# Substitutions in a minibinder against thioredoxin

The target is thioredoxin from unclassified Bacillota.

Target sequence: MKNKVMILENESQFHQMMETQNTFIMYFTTPDCGVCKVLYPRLLELHKGFDYSLLKIDASTFTELSGQYLVFAVPTVLIIHDKKEVLRESRYIDFNKIDRLLNLLSD

Starting minibinder sequence: GPSEYYYEMLPDKQLAGILRYQLKEYLKKQGKDFDNFISEKEFEKFAKVAIKLIKERNLAPLPLEYKRKRLHEILKEVLNQ

Predicted starting complex, target first:
């Protein structure tokens, strides 16, 4: 069992993730986001097929991270690979595109 | 599918926080200090206009580097007003 879902509690956890994980997924949400609640189970199900960590981030609490990654809307899915954002899905999240990229990165 | 659930823009307060971060970084690259450059009242006026443009120009779904470029254009436009 290697699927790690983490709810971000402080920025040092994010920095540790960047230092220790070559590839991981970020899911920006807010507590009041109905769309976020509807789409989260689908992302979780997709994520189970891979060994990458999934980091859930409250965009309203972590304003510095939202600022750094220019996250203006929720939900937003980012894939980080080699310390760089390699995929961003927002507004009309394409789960097939996410799946295809994660498969490519896991090979 | 869930096509009617595209996304929710962050509240204006949080968008202003993002803009504060980005304006601070933009000014820093020009050798300018945010706290000496703009008062809180001036920033509030700036942020209100910039947020309107971010929404009107649909920056939210853009890829990061493209979004950053469009955001910098907005920052320059609003600062020159």
């Amino acid at each position: 069992m290697k699927n790690k879902v983490m709810i971000l509690e402080n920025e040092s956890q994010f920095h540790q993730m960047m230092e220790t994980q070559n590839t991981f997924i970020m899911y920006f949400t807010t507590p009041d986001c109905g769309v976020c609640k509807v789409l989260y189970p689908r992302l979780l199900e997709l994520h189970k097929g891979f060994d990458y960590s999934l980091l859930k981030i409250d965009a309203s609490t972590f304003t510095e991270l939202s600022g750094q990654y220019l996250v203006f809307a929720v939900p937003t899915v980012l894939i980080i690979h080699d310390k760089k954002e390699v995929l961003r899905e927002s507004r009309y999240i394409d789960f097939n595109k996410i799946d295809r990229l994660l498969n490519l990165l896991s090979d | 599918g869930p096509s009617e659930y595209y996304y929710e823009m962050l509240p204006d307060k949080q968008l202003a926080g993002i803009l504060r971060y980005q304006l601070k970084e933009y000014l820093k690259k020009q050798g300018k200090d945010f706290d000496n450059f703009i008062s809180e009242k001036e920033f509030e006026k700036f942020a209100k206009v910039a947020i309107k443009l971010i929404k009107e120009r649909n920056l939210a779904p853009l890829p990061l580097e493209y979004k950053r470029k469009r955001l910098h254009e907005i920052l320059k436009e609003v600062l020159n007003q």

All structures are computed models, and the binding outcomes drawn from them are predictions rather than measurements.

## Step 1: glutamine 22 to glutamate

Gln22, in the binder's first helix, hydrogen-bonds to the backbone of target Gly67 and rests against target Leu70. Glutamate here is predicted to destabilize the complex greatly, and the starting design remains the parent. The variant cannot be placed reliably on the target, so its contacts are unknown. Plausibly, a carboxylate cannot replace the amide as a hydrogen-bond donor to a backbone carbonyl.

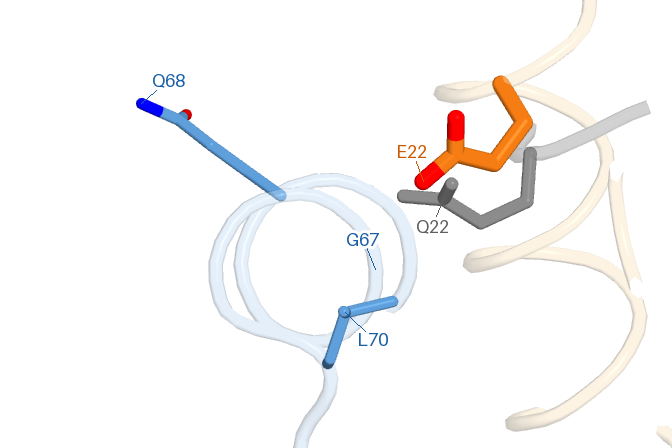
Glutamine 22 to glutamate near target Gly67, Gln68 and Leu70, with the old side chain gray, the new one orange and target residues blue. Throughout, dashed lines are the polar contacts of just the one model drawn; the text goes by what most predictions agree on, which may be fewer bonds.

## Step 2: glutamine 14 to serine

Binder Gln14, also in the first helix, lies against target Ser60. Predicted affinity is much higher with serine, and this variant becomes the parent. Ser14 keeps the contact and adds a hydrogen bond to the Ser60 backbone. Elsewhere, binder Tyr5 meets target Leu39, and binder Arg68 meets target Leu70. The shorter side chain may let the binder settle closer.

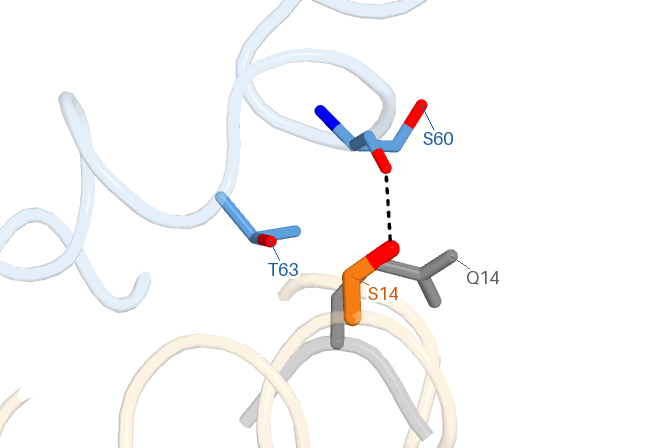
Glutamine 14 to serine, with target Ser60 and Thr63.

## Step 3: leucine 10 to phenylalanine

Leu10, in the binder's N-terminal loop, nestles among target Ala59, Phe72 and Val74, and forms a backbone hydrogen bond with Phe72. The calculation strongly disfavors phenylalanine, which is dropped. Phe10 retains these interactions and also reaches target Val71 and Ala73, but binder Ser14 loses all contact with target Ser60. The ring is probably too bulky for this site and displaces the nearby helix.

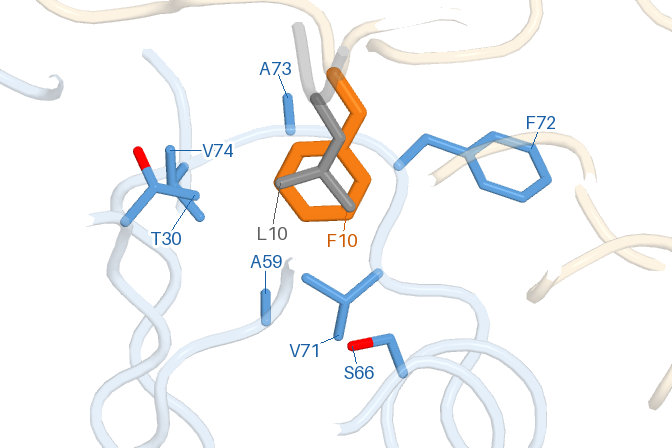
Leucine 10 to phenylalanine, with target Ala59, Val71, Phe72, Ala73 and Val74.

## Step 4: glutamine 22 to arginine

The parent's Gln22 engages the target's Gly67 backbone and Leu70. With arginine, predicted affinity is essentially unchanged, so glutamine stays. Arg22 preserves both interactions and presses against Gly67, while binder Ile18 picks up target Thr63. Unlike glutamate, arginine can donate a hydrogen bond, which probably explains why it is tolerated.

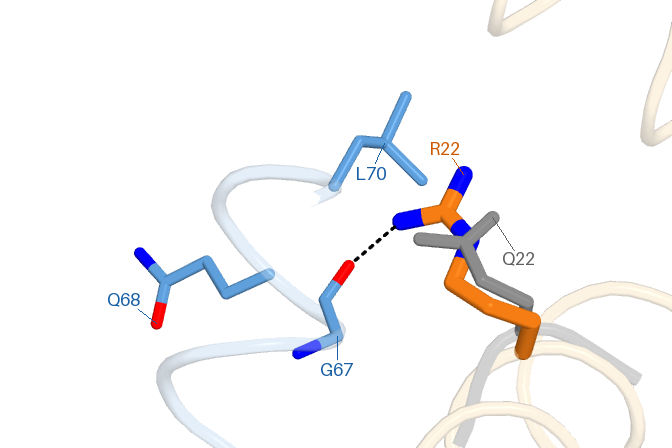
Glutamine 22 to arginine, with target Gly67, Gln68 and Leu70.

## Step 5: tyrosine 21 to lysine

Tyr21, in the binder's first helix, lies across target Glu64, Gly67 and Gln68. The lysine variant is predicted to bind worse and is set aside. Lys21 forms a salt bridge with Glu64 but leaves Gly67 and Gln68, and binder Tyr5 loses target Leu39. The ion pair apparently cannot replace a broad ring covering the target helix.

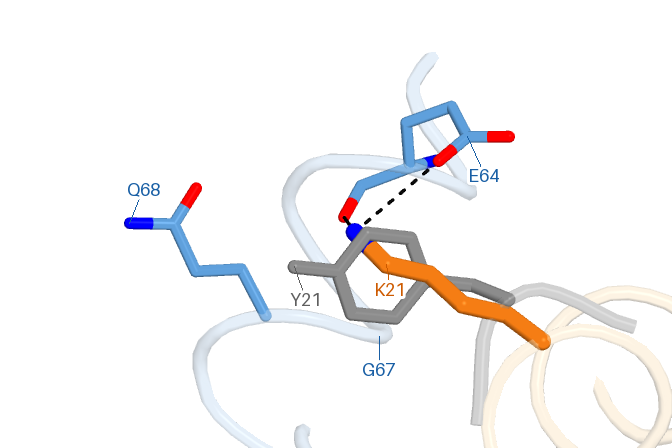
Tyrosine 21 to lysine, with target Glu64, Gly67 and Gln68.

## Step 6: leucine 59 to methionine

Leu59, in the loop between the binder's second and third helices, contacts target Phe72. Methionine is predicted to destabilize the complex, so leucine is retained. Met59 still touches Phe72, and the contacts offer no explanation. A more flexible side chain may cost more to hold in place.

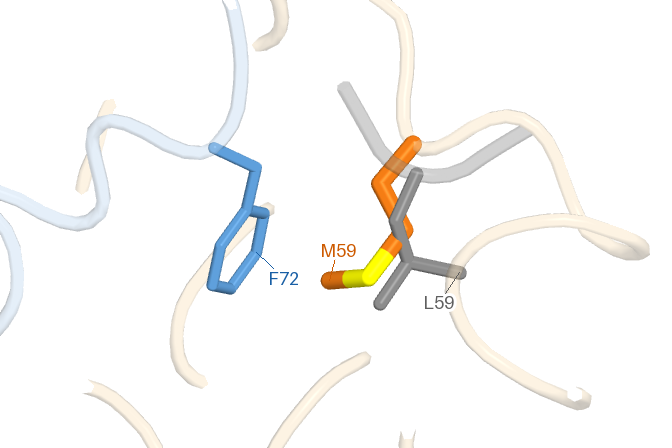
Leucine 59 to methionine, with target Phe72.

## Step 7: tyrosine 6 to asparagine

Tyr6, in the binder's N-terminal loop, leans on target Tyr92. Asparagine is favored by the calculation and joins Ser14 in the new parent. Asn6 still touches Tyr92, binder Pro2 now meets target Tyr92 and Asp94, and binder Ser3 forms a backbone hydrogen bond with target Ile93. Removing the ring may let the N-terminus lie along the target, apparently outweighing the loss of the hydrogen bond from binder Ser14 to target Ser60.

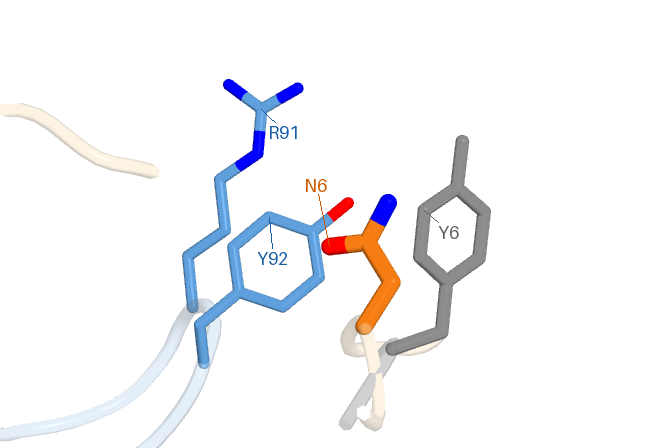
Tyrosine 6 to asparagine, with target Arg91 and Tyr92.

## Step 8: glutamate 8 to tyrosine

Glu8, in the same binder loop, touches target Cys33 and forms a backbone hydrogen bond with target Val74. Predicted affinity is lower with tyrosine, and the parent stands. Tyr8 keeps both interactions and adds target Val35, so lost contacts do not account for the result. The ring may fit poorly beside Cys33.

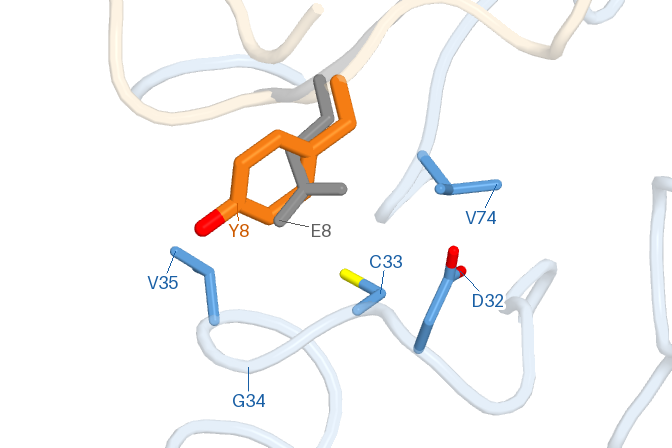
Glutamate 8 to tyrosine, with target Cys33, Val35 and Val74.

## Step 9: arginine 68 to aspartate

Arg68, in the binder's third helix, sits against target Leu70. The calculation is indifferent to aspartate, and arginine remains. Asp68 also touches Leu70, suggesting that this contact depends little on charge.

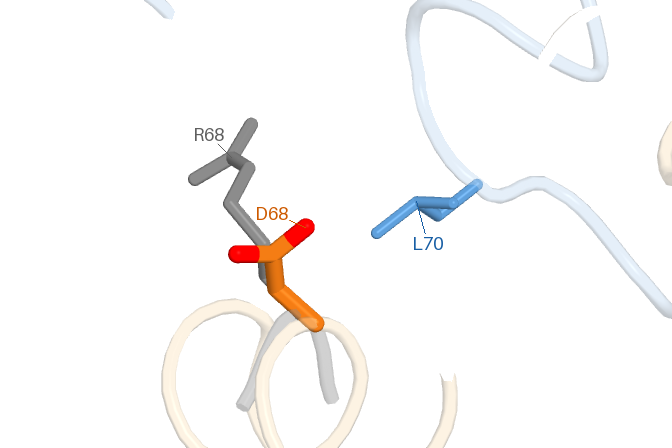
Arginine 68 to aspartate, with target Leu70.

## Step 10: glutamate 4 to aspartate

Glu4, near the binder's N-terminus, only grazes target Tyr92. The aspartate variant is predicted to bind about as well as the parent and is not adopted. Asp4 is equally peripheral, so shortening the side chain probably removes nothing useful.

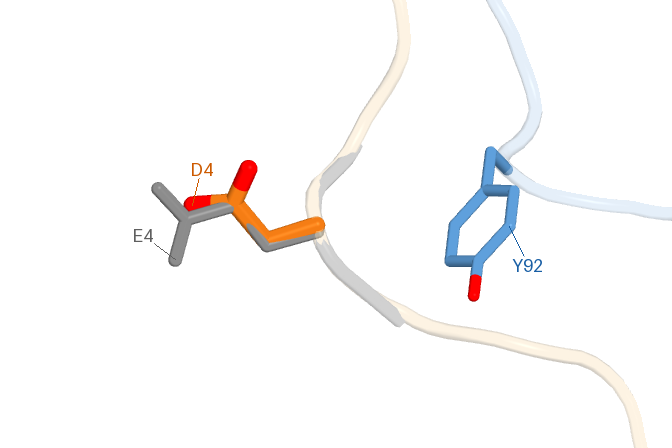
Glutamate 4 to aspartate, with target Tyr92.

## Step 11: asparagine 58 to isoleucine

Asn58 follows the binder's second helix. It hydrogen-bonds to target Arg91 in the starting design but only brushes it in the current parent. Isoleucine sharply lowers predicted affinity and is discarded.

Ile58 contacts target Phe72, binder Leu64 gains target Tyr69 and a hydrogen bond to target Glu85, and binder Lys67 moves against target Arg88, another positive residue. Meanwhile, binder Pro2 loses target Asp94, and binder Ser3 loses its hydrogen bonds to target Ile93. The new nonpolar contact may tilt the binder toward its third helix at the expense of the N-terminus.

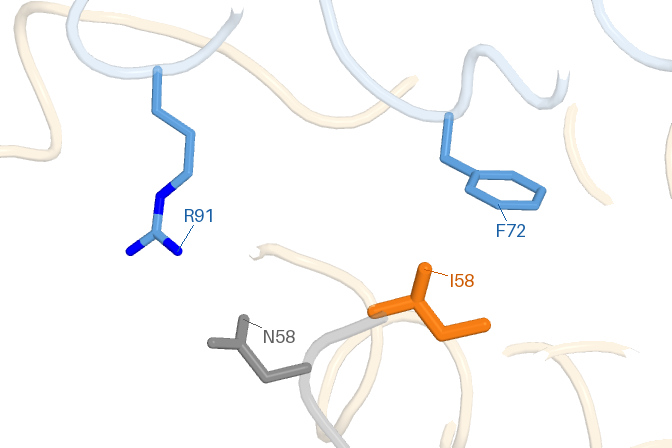
Asparagine 58 to isoleucine, with target Phe72 and Arg91.

## Step 12: glutamate 4 to tyrosine

Binder Glu4 makes only glancing contact with target Tyr92. Tyrosine is predicted neither to stabilize nor to destabilize the complex appreciably, and glutamate is kept. Tyr4 hardly reaches Tyr92 either, and a hydrogen bond from binder Ser3 to the backbone of target Ile93 disappears. Position 4 probably faces mostly solvent.

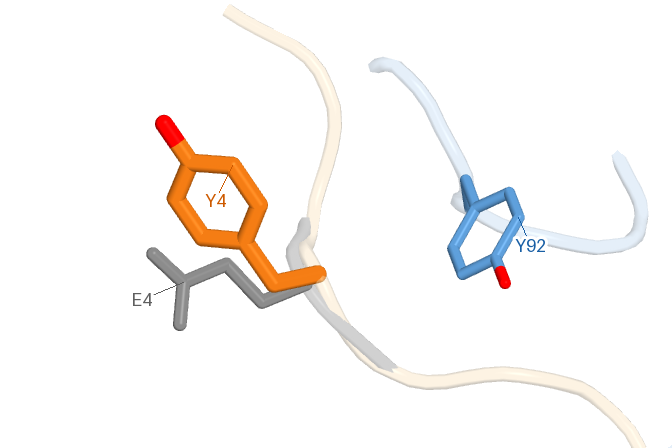
Glutamate 4 to tyrosine, with target Tyr92.

## Step 13: arginine 68 to glutamate

The parent's Arg68 borders target Leu70. Glutamate leaves predicted affinity about level and is not carried forward. Glu68 maintains the contact, as aspartate does, again suggesting little preference for charge or length.

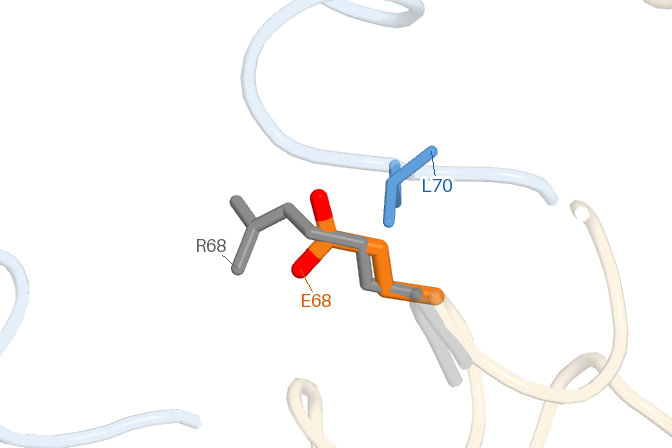
Arginine 68 to glutamate, with target Leu70.

## Step 14: glutamine 22 to phenylalanine

Binder Gln22 hydrogen-bonds to target Gly67 while touching target Leu70. Phenylalanine is disfavored by the calculation, leaving the parent in place. Phe22 keeps Leu70 but loses the hydrogen bond, and binder Leu71 replaces binder Arg68 against Leu70. Taken with glutamate and arginine, this suggests that position 22 needs a donor, and that a negative charge is more costly than a nonpolar ring.

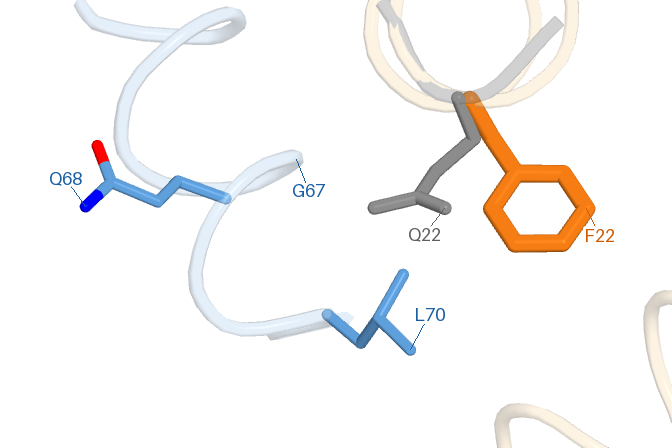
Glutamine 22 to phenylalanine, with target Gly67, Gln68 and Leu70.

## Step 15: alanine 60 to glutamine

Ala60, in the loop before the binder's third helix, abuts target Phe72. The glutamine variant is predicted to bind worse, so alanine stays. Gln60 contacts target Phe72 and Ala73, hydrogen-bonding to their backbones and to target Thr76 and Ser90. Binder Met9 also reaches Phe72. These gains do not explain the outcome, though burying a larger polar group may cost more than its hydrogen bonds return.

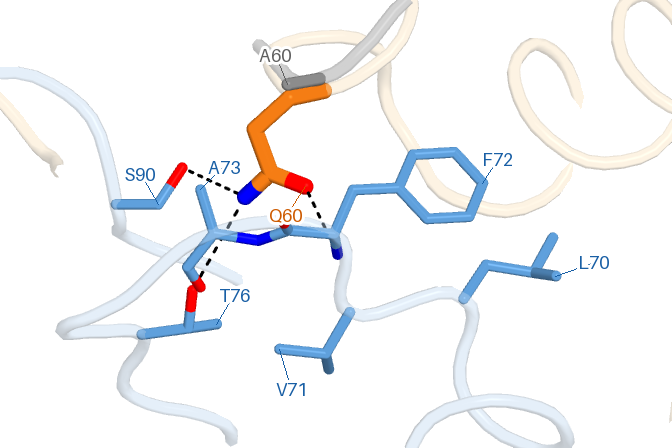
Alanine 60 to glutamine, with target Phe72, Ala73, Thr76 and Ser90.

## Step 16: leucine 62 to glutamate

Leu62, in the same binder loop, has no persistent contact with the target. Glutamate is predicted to destabilize the complex and is not kept. Glu62 also stays clear of the target, so any cause is probably indirect, perhaps a change in the loop's shape.

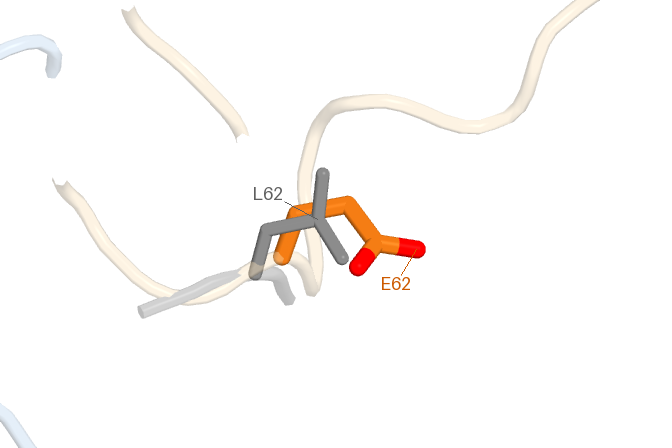
Leucine 62 to glutamate, with no target residue near enough to be shown.

## The final design

The best design combines glutamine 14 to serine with tyrosine 6 to asparagine. It is predicted to bind much better than the starting design, and its interface is modeled with confidence.

Final sequence: GPSEYNYEMLPDKSLAGILRYQLKEYLKKQGKDFDNFISEKEFEKFAKVAIKLIKERNLAPLPLEYKRKRLHEILKEVLNQ

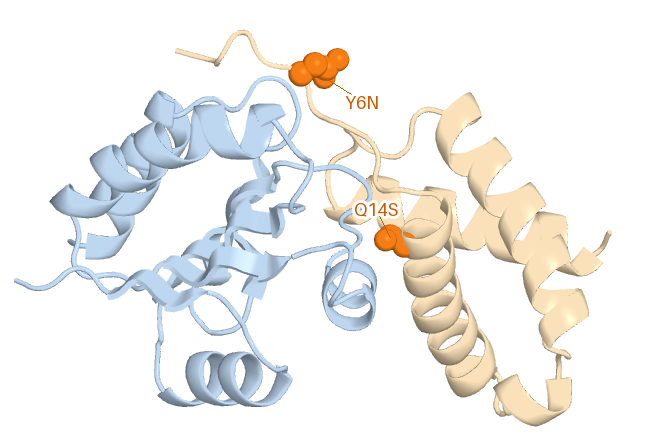
The final complex, with the target pale blue, the binder pale orange and the substituted side chains Asn6 and Ser14 as orange spheres.

## What the predictions favor against this target

The modeled interface centers on target Phe72, surrounded by binder Leu10, Leu15, Ile18, Ile54, Leu59, Ala60 and Leu71. Where tested, the predictions favor the existing aliphatic residues: leucine at 10 and 59, and alanine at 60. Along the binder's first helix, they favor a small serine at 14, a broad ring at 21 and a hydrogen-bond donor at 22 for the target's Gly67 backbone.

The binder's N-terminal loop forms backbone hydrogen bonds with target Phe72, Val74, Tyr92 and Ile93, and fares better in the calculation with a compact asparagine at 6. Binder positions 4 and 68 tolerate every replacement tried.

The predictions argue against glutamate or phenylalanine at binder position 22, phenylalanine at 10, tyrosine at 8, isoleucine at 58 and glutamate at 62. Extra contacts alone are a poor guide: both retained substitutions shrink a side chain and coincide with new contacts elsewhere on the target.